The starting design was a 119-residue nanobody set against the bacterial XisI protein. All structures and effects described here were computed rather than measured, and real binding may differ.

Target sequence: MDTLDNYRRIIKDVLVPYTQIPYSYAAIECKTVFDSENDSYLLVTLGWDGAKRIHGCLVHIDIIDGKIWVQRDDTEDGVTYELEAAGIPKDKIVLAFHPQNVRQHTGYAVA

Starting nanobody: QLQLVESGGGLVQAGGSLRLSCTASGRMRDAGWFRQGPGKEREFVALISKNARDIYYADSVKGRFTISRDNAKNTLYLQMNSLKSEDTAVYYCAAKPDDLSEYSDEFYWGKGTRVTVSS

Co-folded model of the target and the binder:
């Protein structure tokens, strides 16, 4: 199995279960938007919390130059931990939601 | 708009301790502390994730400073021990809002609290 194909599989395996979490008191759902041609993988939250429209990106992951760029991670426990636990090395993960002066202190790849 | 208010700054002798607090007007995702000394750029001090599982420190403060949070109170803490004169700075609380309708992923900032470490 190609290393990038393995990363794509891991990303999808980490994200799909989030679509199965029920929201008790609001008409909110979580959907995957997977663009394998451009290696962009999203979880989108949408619905209503009372009169408040909910529509936003919960997670956005790109594969860029063989590395996993976590562009946004608004999950409770963080998807980065799950990616690492599934076997993606820390030096292949970029916490892109942090500015450069924070990334240097995380132990993940800077770019 | 997330509002952040720092407290706990003051004058302390070298080797002493201070505890900074930051109270937010709402829930926070990633939250942390930065500082700006006289004539210097603002520098990273510490960051803590929403569930407190990921915690990062600048090398200059590792082992001396401890970041923590109380999500029920929307409050962030920085325990500063073994203070040195080079820790003299204005300390800023920074946090991202935990609001599903928020599109921006930028830090909101407090006004800062001054810490002066005298020799």
């Amino acid at each position: 199995m190609d290393t990038l194909d393995n990363y794509r599989r891991i990303i999808k395996d980490v994200l799909v279960p989030y679509t199965q979490i029920p929201y008790s008191y609001a008409a909110i759902e979580c959907k995957t938007v997977f663009d394998s041609e451009n290696d962009s993988y999203l979880l989108v939250t949408l619905g209503w919390d009372g009169a408040k429209r909910i529509h936003g990106c919960l997670v956005h992951i790109d594969i860029i130059d063989g590395k996993i760029w976590v562009q946004r991670d608004d999950t409770e426990d963080g998807v980065t931990y799950e990616l690492e636990a599934a076997g993606i090395p820390k030096d292949k993960i970029v916490l892109a939601f942090h500015p450069q002066n924070v990334r240097q202190h995380t132990g993940y790849a800077v770019a | 708009q997330l509002q952040l208010v720092e407290s706990g700054g003051g004058l302390v002798q070298a080797g002493g301790s201070l505890r900074l607090s930051c109270t937010a007007s709402g829930r926070m995702r990633d939250a942390g502390w930065f500082r700006q000394g006289p004539g210097k750029e603002r520098e990273f001090v510490a960051l803590i994730s929403k569930n407190a599982r990921d915690i990062y420190y600048a090398d200059s403060v590792k082992g001396r400073f401890t970041i923590s949070r109380d999500n029920a109170k929307n409050t962030l803490y920085l325990q500063m021990n073994s203070l040195k004169s080079e820790d003299t700075a204005v300390y800023y609380c920074a946090a991202k809002p935990d609001d599903l309708s928020e599109y921006s992923d930028e830090f909101y900032w407090g006004k800062g609290t001054r810490v002066t470490v005298s020799s």

Numbering runs sequentially along each chain, with no antibody scheme. The binder's CDR3 lay along the target's strands: D99 and S101 engaged target K52, L100 rested on I54, and Y103 covered H55 and G56. Binder K96 hydrogen-bonded to the backbone of target F97. Binder R29, K50 and N51 met an acidic target loop at D74, E76 and D77, respectively, while binder F34, F44, L47, Y56 and F107 lay against the target's H98 to T106 stretch. This design was the first reference, to be replaced only by a variant predicted to bind better.

## Trial 1: D30K/D105P

Following D30K/D105P, predicted affinity fell far below that of the reference. Binder D30 had only grazed target F97 and H98, and D105 had grazed Q71, R72 and F97. The variant could not be placed reliably, and such faint contacts do not explain why. Proline may have distorted CDR3.

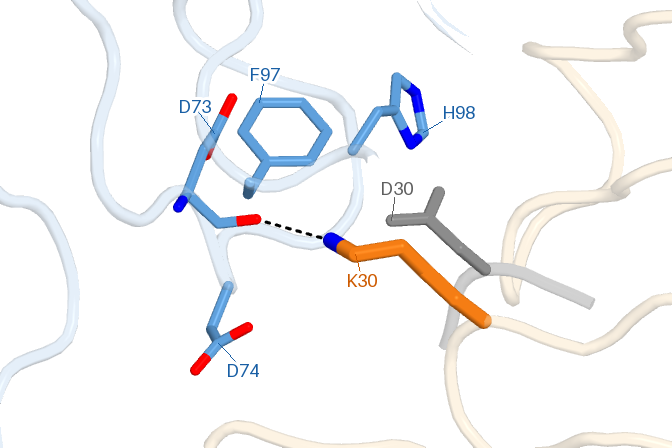
Binder D30K near target D73, D74, F97 and H98, with the old side chain gray, the new one orange and target residues blue. Throughout, dashed lines are the polar contacts of just the one model drawn; a bond that most other predictions lack is treated as absent in the text.

## Trial 2: K50N/R53Y/D98Y/D105E

With K50N/R53Y/D98Y/D105E, the modelled complex weakened greatly, and no dependable pose emerged. Binder K50 had formed a salt bridge with target E76, and binder R53 had leaned on Y81. Removing the charge of binder D98 near target D74 might have eased repulsion, but any such benefit was outweighed.

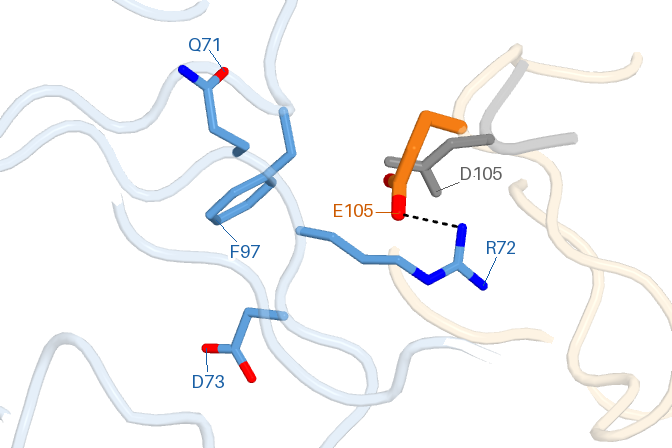
Binder D105E with target Q71, R72, D73 and F97.

## Trial 3: D30L/D105I

The binder carrying D30L/D105I was predicted to underperform the reference by a wide margin. Two aspartates on the fringe of target F97 became hydrophobic, and the binding arrangement became uncertain. An aromatic neighbour was apparently not enough to make this pair of sites suit nonpolar side chains.

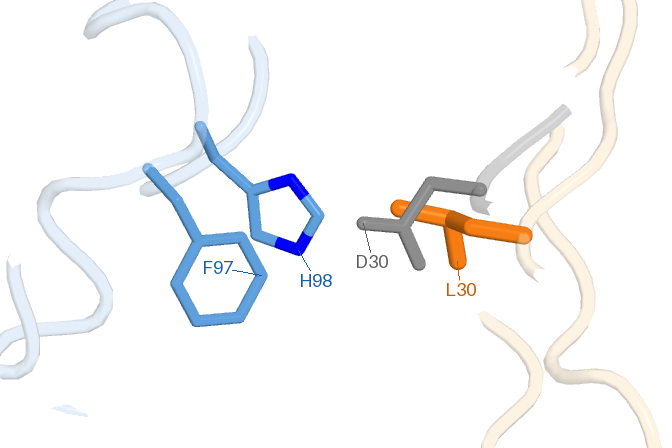
Binder D30L with target F97 and H98.

## Trial 4: L47H/D99E

The L47H/D99E variant was expected to bind less avidly than the reference. Binder L47 had packed against target H98, and D99 had paired with K52. Glutamate keeps the charge, whereas histidine makes a hydrophobic contact polar, so L47H seems the likelier cause, though there was no reliable pose to check.

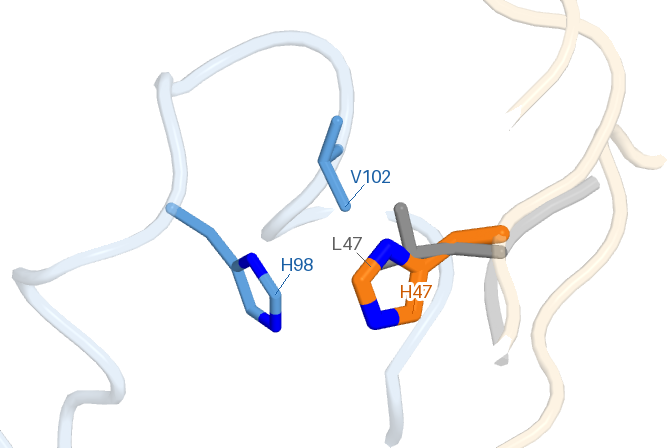
Binder L47H with target H98 and V102.

## Trial 5: L100W/S101D

Predicted affinity was about maintained after L100W/S101D, and the pair was not kept. Binder W100 retained the contact with target I54 and reached I28, while D101 replaced a hydrogen bond to K52 with a salt bridge. The cost of desolvating the charges may have offset the added contact.

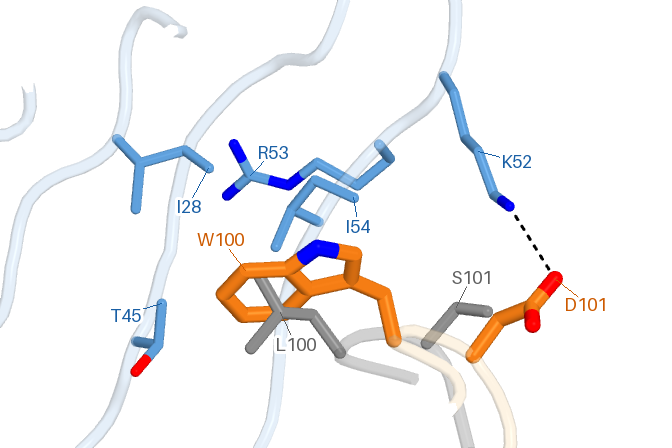
Binder L100W/S101D with target I28, T45, K52, R53 and I54.

## Trial 6: D30H/L47H

Owing to D30H/L47H, the computed complex weakened. Both binder positions had bordered target H98, D30 loosely and L47 through packing, and the variant had no trustworthy placement. This second loss involving L47H suggested that leucine suits the site, although the mutation was again accompanied by another.

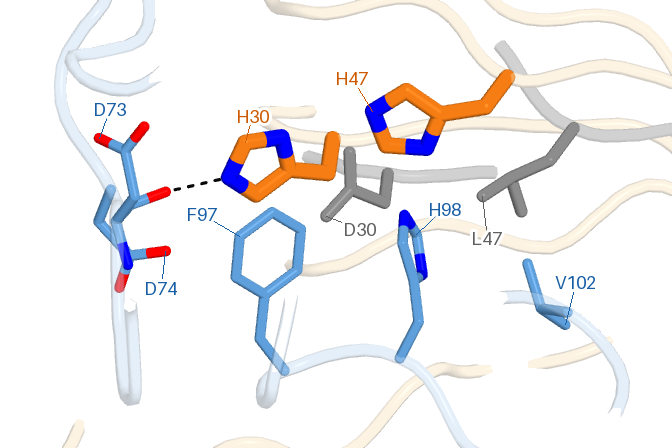
Binder D30H/L47H with target D73, D74, F97, H98 and V102.

## Trial 7: R29A/E102T

Carrying R29A/E102T, the binder fell short of the reference in predicted binding. Alanine gave up the salt bridge to target D74, while also removing a positive charge near R72. Binder T102 gained a main-chain hydrogen bond to R72, but S101 and Y103 lost their bonds to target K52 and H55. The new contacts apparently did not repay these losses.

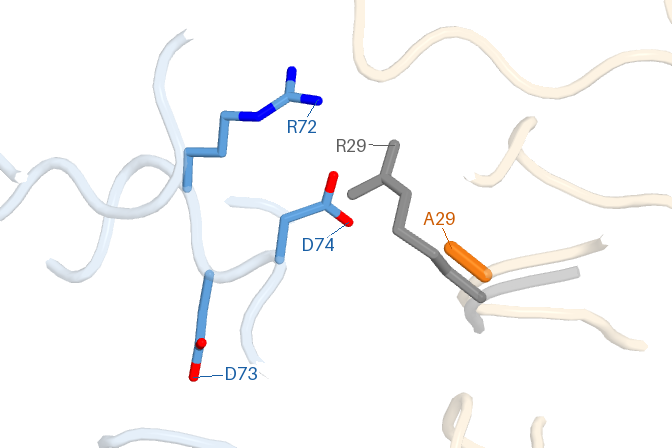
Binder R29A with target R72, D73 and D74.

## Trial 8: N51S/Y56N

The N51S/Y56N variant was predicted to bind less tightly than the reference. Binder N51 had hydrogen-bonded to target D77, and Y56 had rested on T106. Losing the aromatic ring plausibly cost packing, but the pose was too uncertain to separate the two changes.

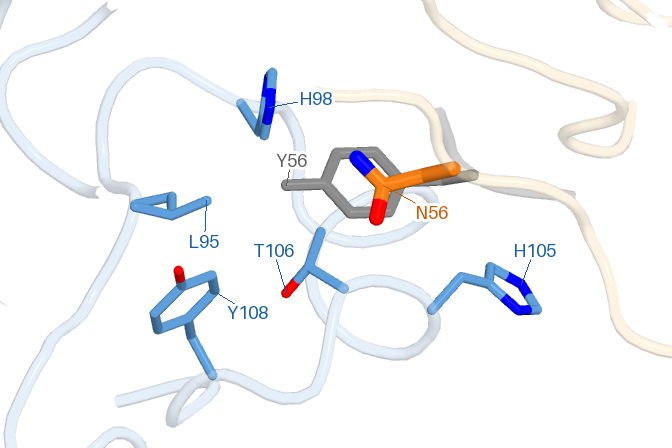
Binder Y56N with target L95, H98, H105, T106 and Y108.

## Trial 9: R29N/Y56S/D99Q/D105F

Computed affinity dropped steeply after R29N/Y56S/D99Q/D105F. The binder lost the charges that had paired with target D74 and K52, along with the ring against T106, and its D105 became bulky and nonpolar. No convincing pose remained, perhaps because several parts of the interface were disturbed at once.

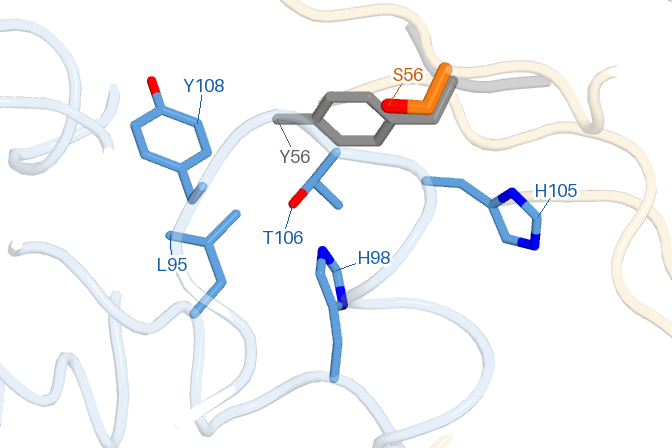
Binder Y56S with target L95, H98, H105, T106 and Y108.

## Trial 10: R29K/K96Y

With R29K/K96Y, the modelled complex held about as well as before, so the starting design remained the reference. Binder K29 preserved the salt bridge to target D74, suggesting that either basic residue can serve. Binder Y96 kept the bond to the F97 backbone and, like D30, gained one to target H98, without evident benefit.

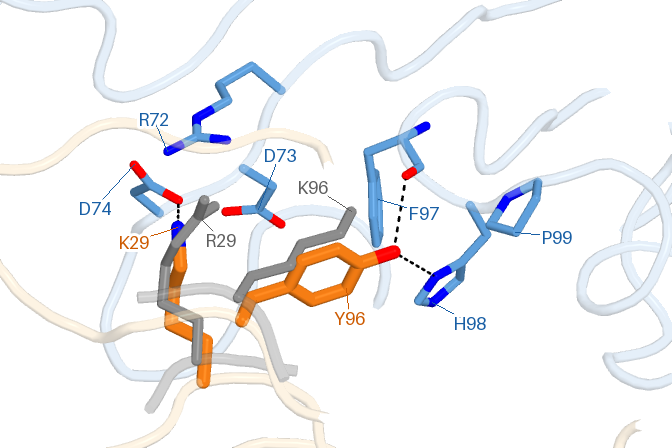
Binder R29K/K96Y with target R72, D73, D74, F97, H98 and P99.

## Trial 11: K96R/Y103W

The binder carrying K96R/Y103W outperformed the reference in predicted binding and replaced it. Binder R96 kept the bond to the backbone of target F97 and also packed against that residue. Binder W103 retained the bond to the H55 backbone and extended its footprint from target H55 and G56 to V44 and C57. Both larger side chains thus added packing while keeping a polar anchor, which may explain the gain. Elsewhere, binder R53 gained a salt bridge to target D77, and S101 lost its bond to K52.

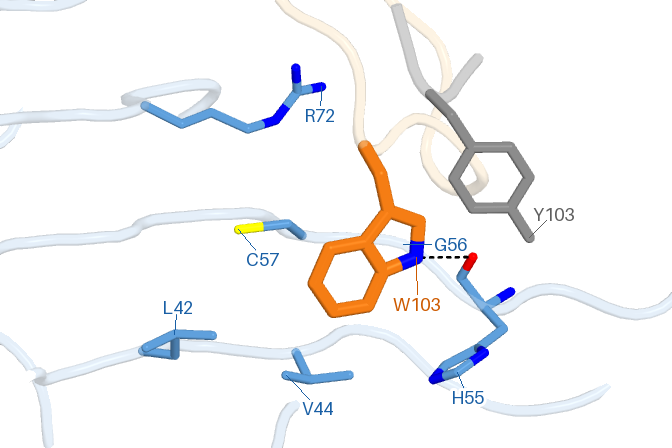
Binder Y103W with target L42, V44, H55, G56, C57 and R72.

## Trial 12: N51S/L100P

The N51S/L100P variant was expected to bind more avidly still, and became the reference. Binder S51 kept the hydrogen bonds to target D77 and the E76 backbone, and added packing on E76. In the previous reference, L100 had touched target Y23 and made main-chain bonds to T45 and G56; proline instead sat against I54. Its rigid ring may have helped preorganize CDR3, but the contacts alone do not account for the gain.

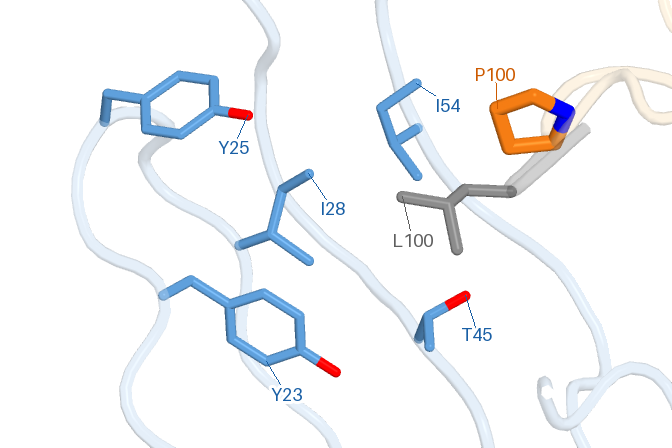
Binder L100P with target Y23, Y25, I28, T45 and I54.

## Trial 13: Y56H/D105H

Predicted affinity decreased sharply following Y56H/D105H. Binder H56 still touched target T106, and the binder's new H105 packed against R72 and F97 and hydrogen-bonded to D74, so the contacts offered no obvious reason. Losing a negative charge beside target R72 is one possibility, and a smaller ring at binder position 56 is another.

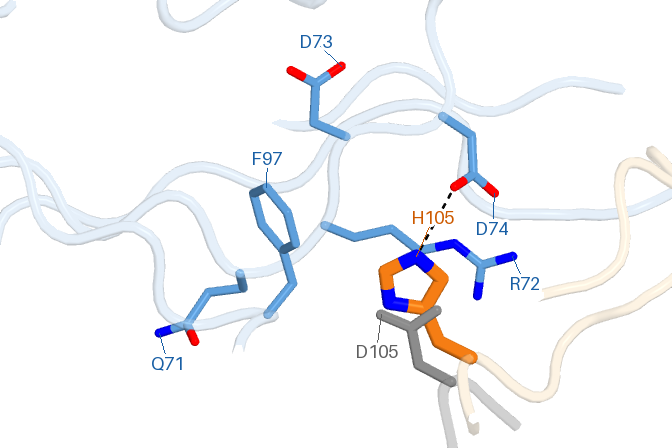
Binder D105H with target Q71, R72, D73, D74 and F97.

## Trial 14: S51Y/R53K/S101N/E102D

Owing to S51Y/R53K/S101N/E102D, the modelled complex strengthened, and all four mutations were carried forward. Binder positions 101 and 102 had only brushed the target; now N101 hydrogen-bonded to the backbone of target R53 and H55, and the main chain of D102 bonded to R72. An amide can both donate and accept, which suits an exposed strand backbone.

Binder Y51 kept the packing on target E76 but lost serine's hydrogen bonds, while K53 formed a salt bridge with D77. The salt bridges from binder K50 and D99 disappeared, so they seem to have been dispensable here.

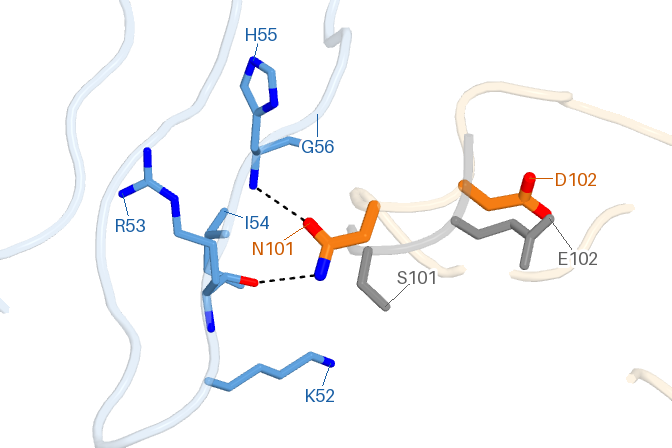
Binder S101N/E102D with target K52, R53, I54, H55 and G56.

## Trial 15: Y51S/N101D

The binder bearing Y51S/N101D was computed to bind far less well than the new reference. Binder S51 recovered its bond to target D77, and D101 and K50 formed salt bridges with K52 and E76. However, the bonds from N101 to the target backbone vanished, as did those from binder D102 to R72 and W103 to H55. That network appeared to be worth more than the ion pairs.

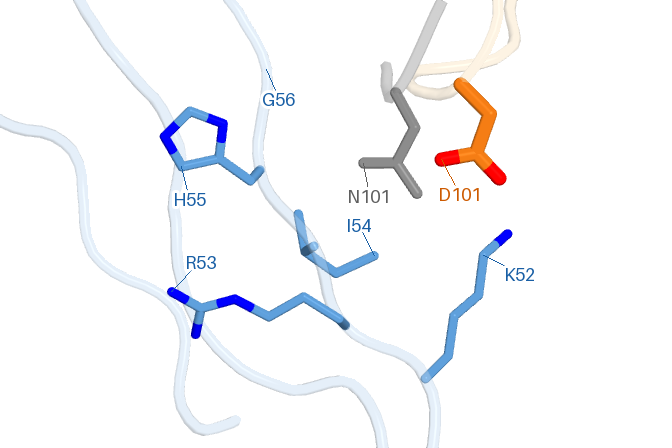
Binder N101D with target K52, R53, I54, H55 and G56.

## Trial 16: R96Q/P100K

The R96Q/P100K variant was expected to bind much less avidly than the reference. Binder Q96 still bonded to the backbone of target F97 but no longer packed on it. Binder P100 only skimmed the target in this reference, and lysine did likewise, so any cost there may have come from a looser loop. Binder R29 also lost its packing on target D74.

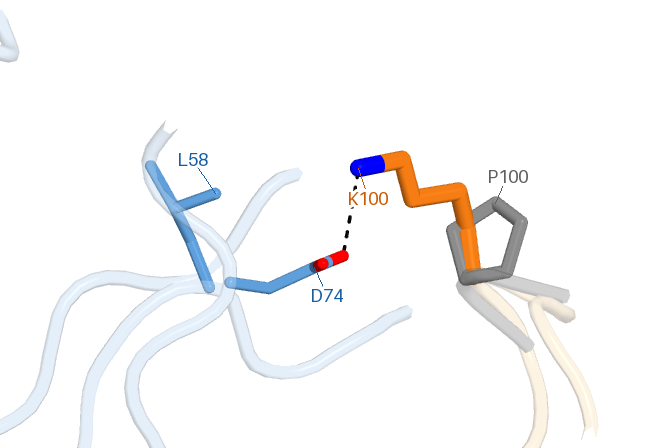
Binder P100K with target L58 and D74.

## Trial 17: A52G/K53R/R96Y/N101S

After A52G/K53R/R96Y/N101S, predicted affinity fell greatly. Binder S101 made none of asparagine's bonds to the target backbone, and Y96 traded packing on target F97 for a bond to H98. Binder R53 reached target Y81 but lacked the salt bridge to D77, while position 52 made no lasting contact before or after. Binder R29 also lost its hold on target D74, and F34 on V102, so the cause may have been spread across the interface.

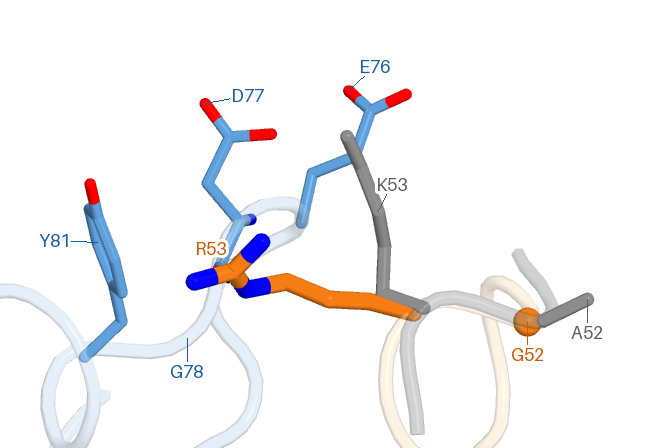
Binder A52G/K53R with target E76, D77, G78 and Y81.

## What the target wants

The best design came from trial 14 and carried N51Y/R53K/K96R/L100P/S101N/E102D/Y103W relative to the start. It was predicted to bind far better than the starting nanobody, with moderate confidence in the modelled interface.

Final nanobody: QLQLVESGGGLVQAGGSLRLSCTASGRMRDAGWFRQGPGKEREFVALISKYAKDIYYADSVKGRFTISRDNAKNTLYLQMNSLKSEDTAVYYCAARPDDPNDWSDEFYWGKGTRVTVSS

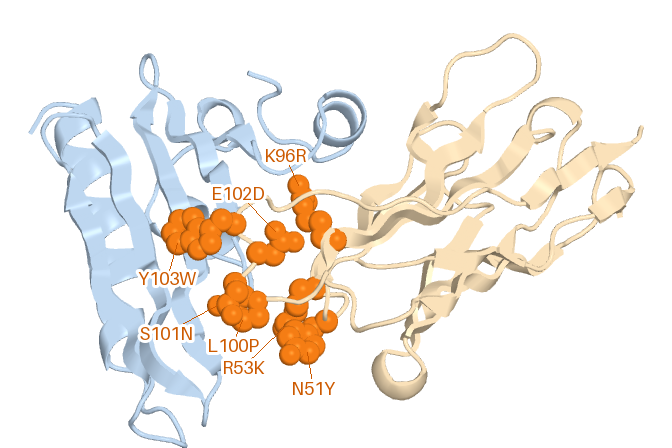
The final complex, with the target pale blue, the binder pale orange and side chains that differ from the start as orange spheres.

Mutations always came in groups, so preferences at single positions are inferences. The predictions favored a CDR3 fitted closely to the target's strands: a large aromatic, W103, over target V44 and H55 to C57, an amide at 101 bonding to the target backbone, the main chain of D102 meeting R72, and proline at 100. Arginine at binder position 96 both bonded to and packed on target F97. The acidic target loop was best met by basic residues at binder positions 29 and 53, facing D74 and D77, with Y51 against E76. Hydrophobic and aromatic binder residues F34, F44, L47, Y56 and F107 covered target H98 to T106.

The predictions disfavored replacing binder D105, which ended in a salt bridge with target R72; every variant that changed it fared far worse. They also argued against altering binder D30, putting histidine at 47, shrinking Y56, removing the charge at 29 or giving up N101. Extra salt bridges or bulk did not reliably help, and the gains tended to come where packing or hydrogen bonds involving the backbone were added around existing anchors.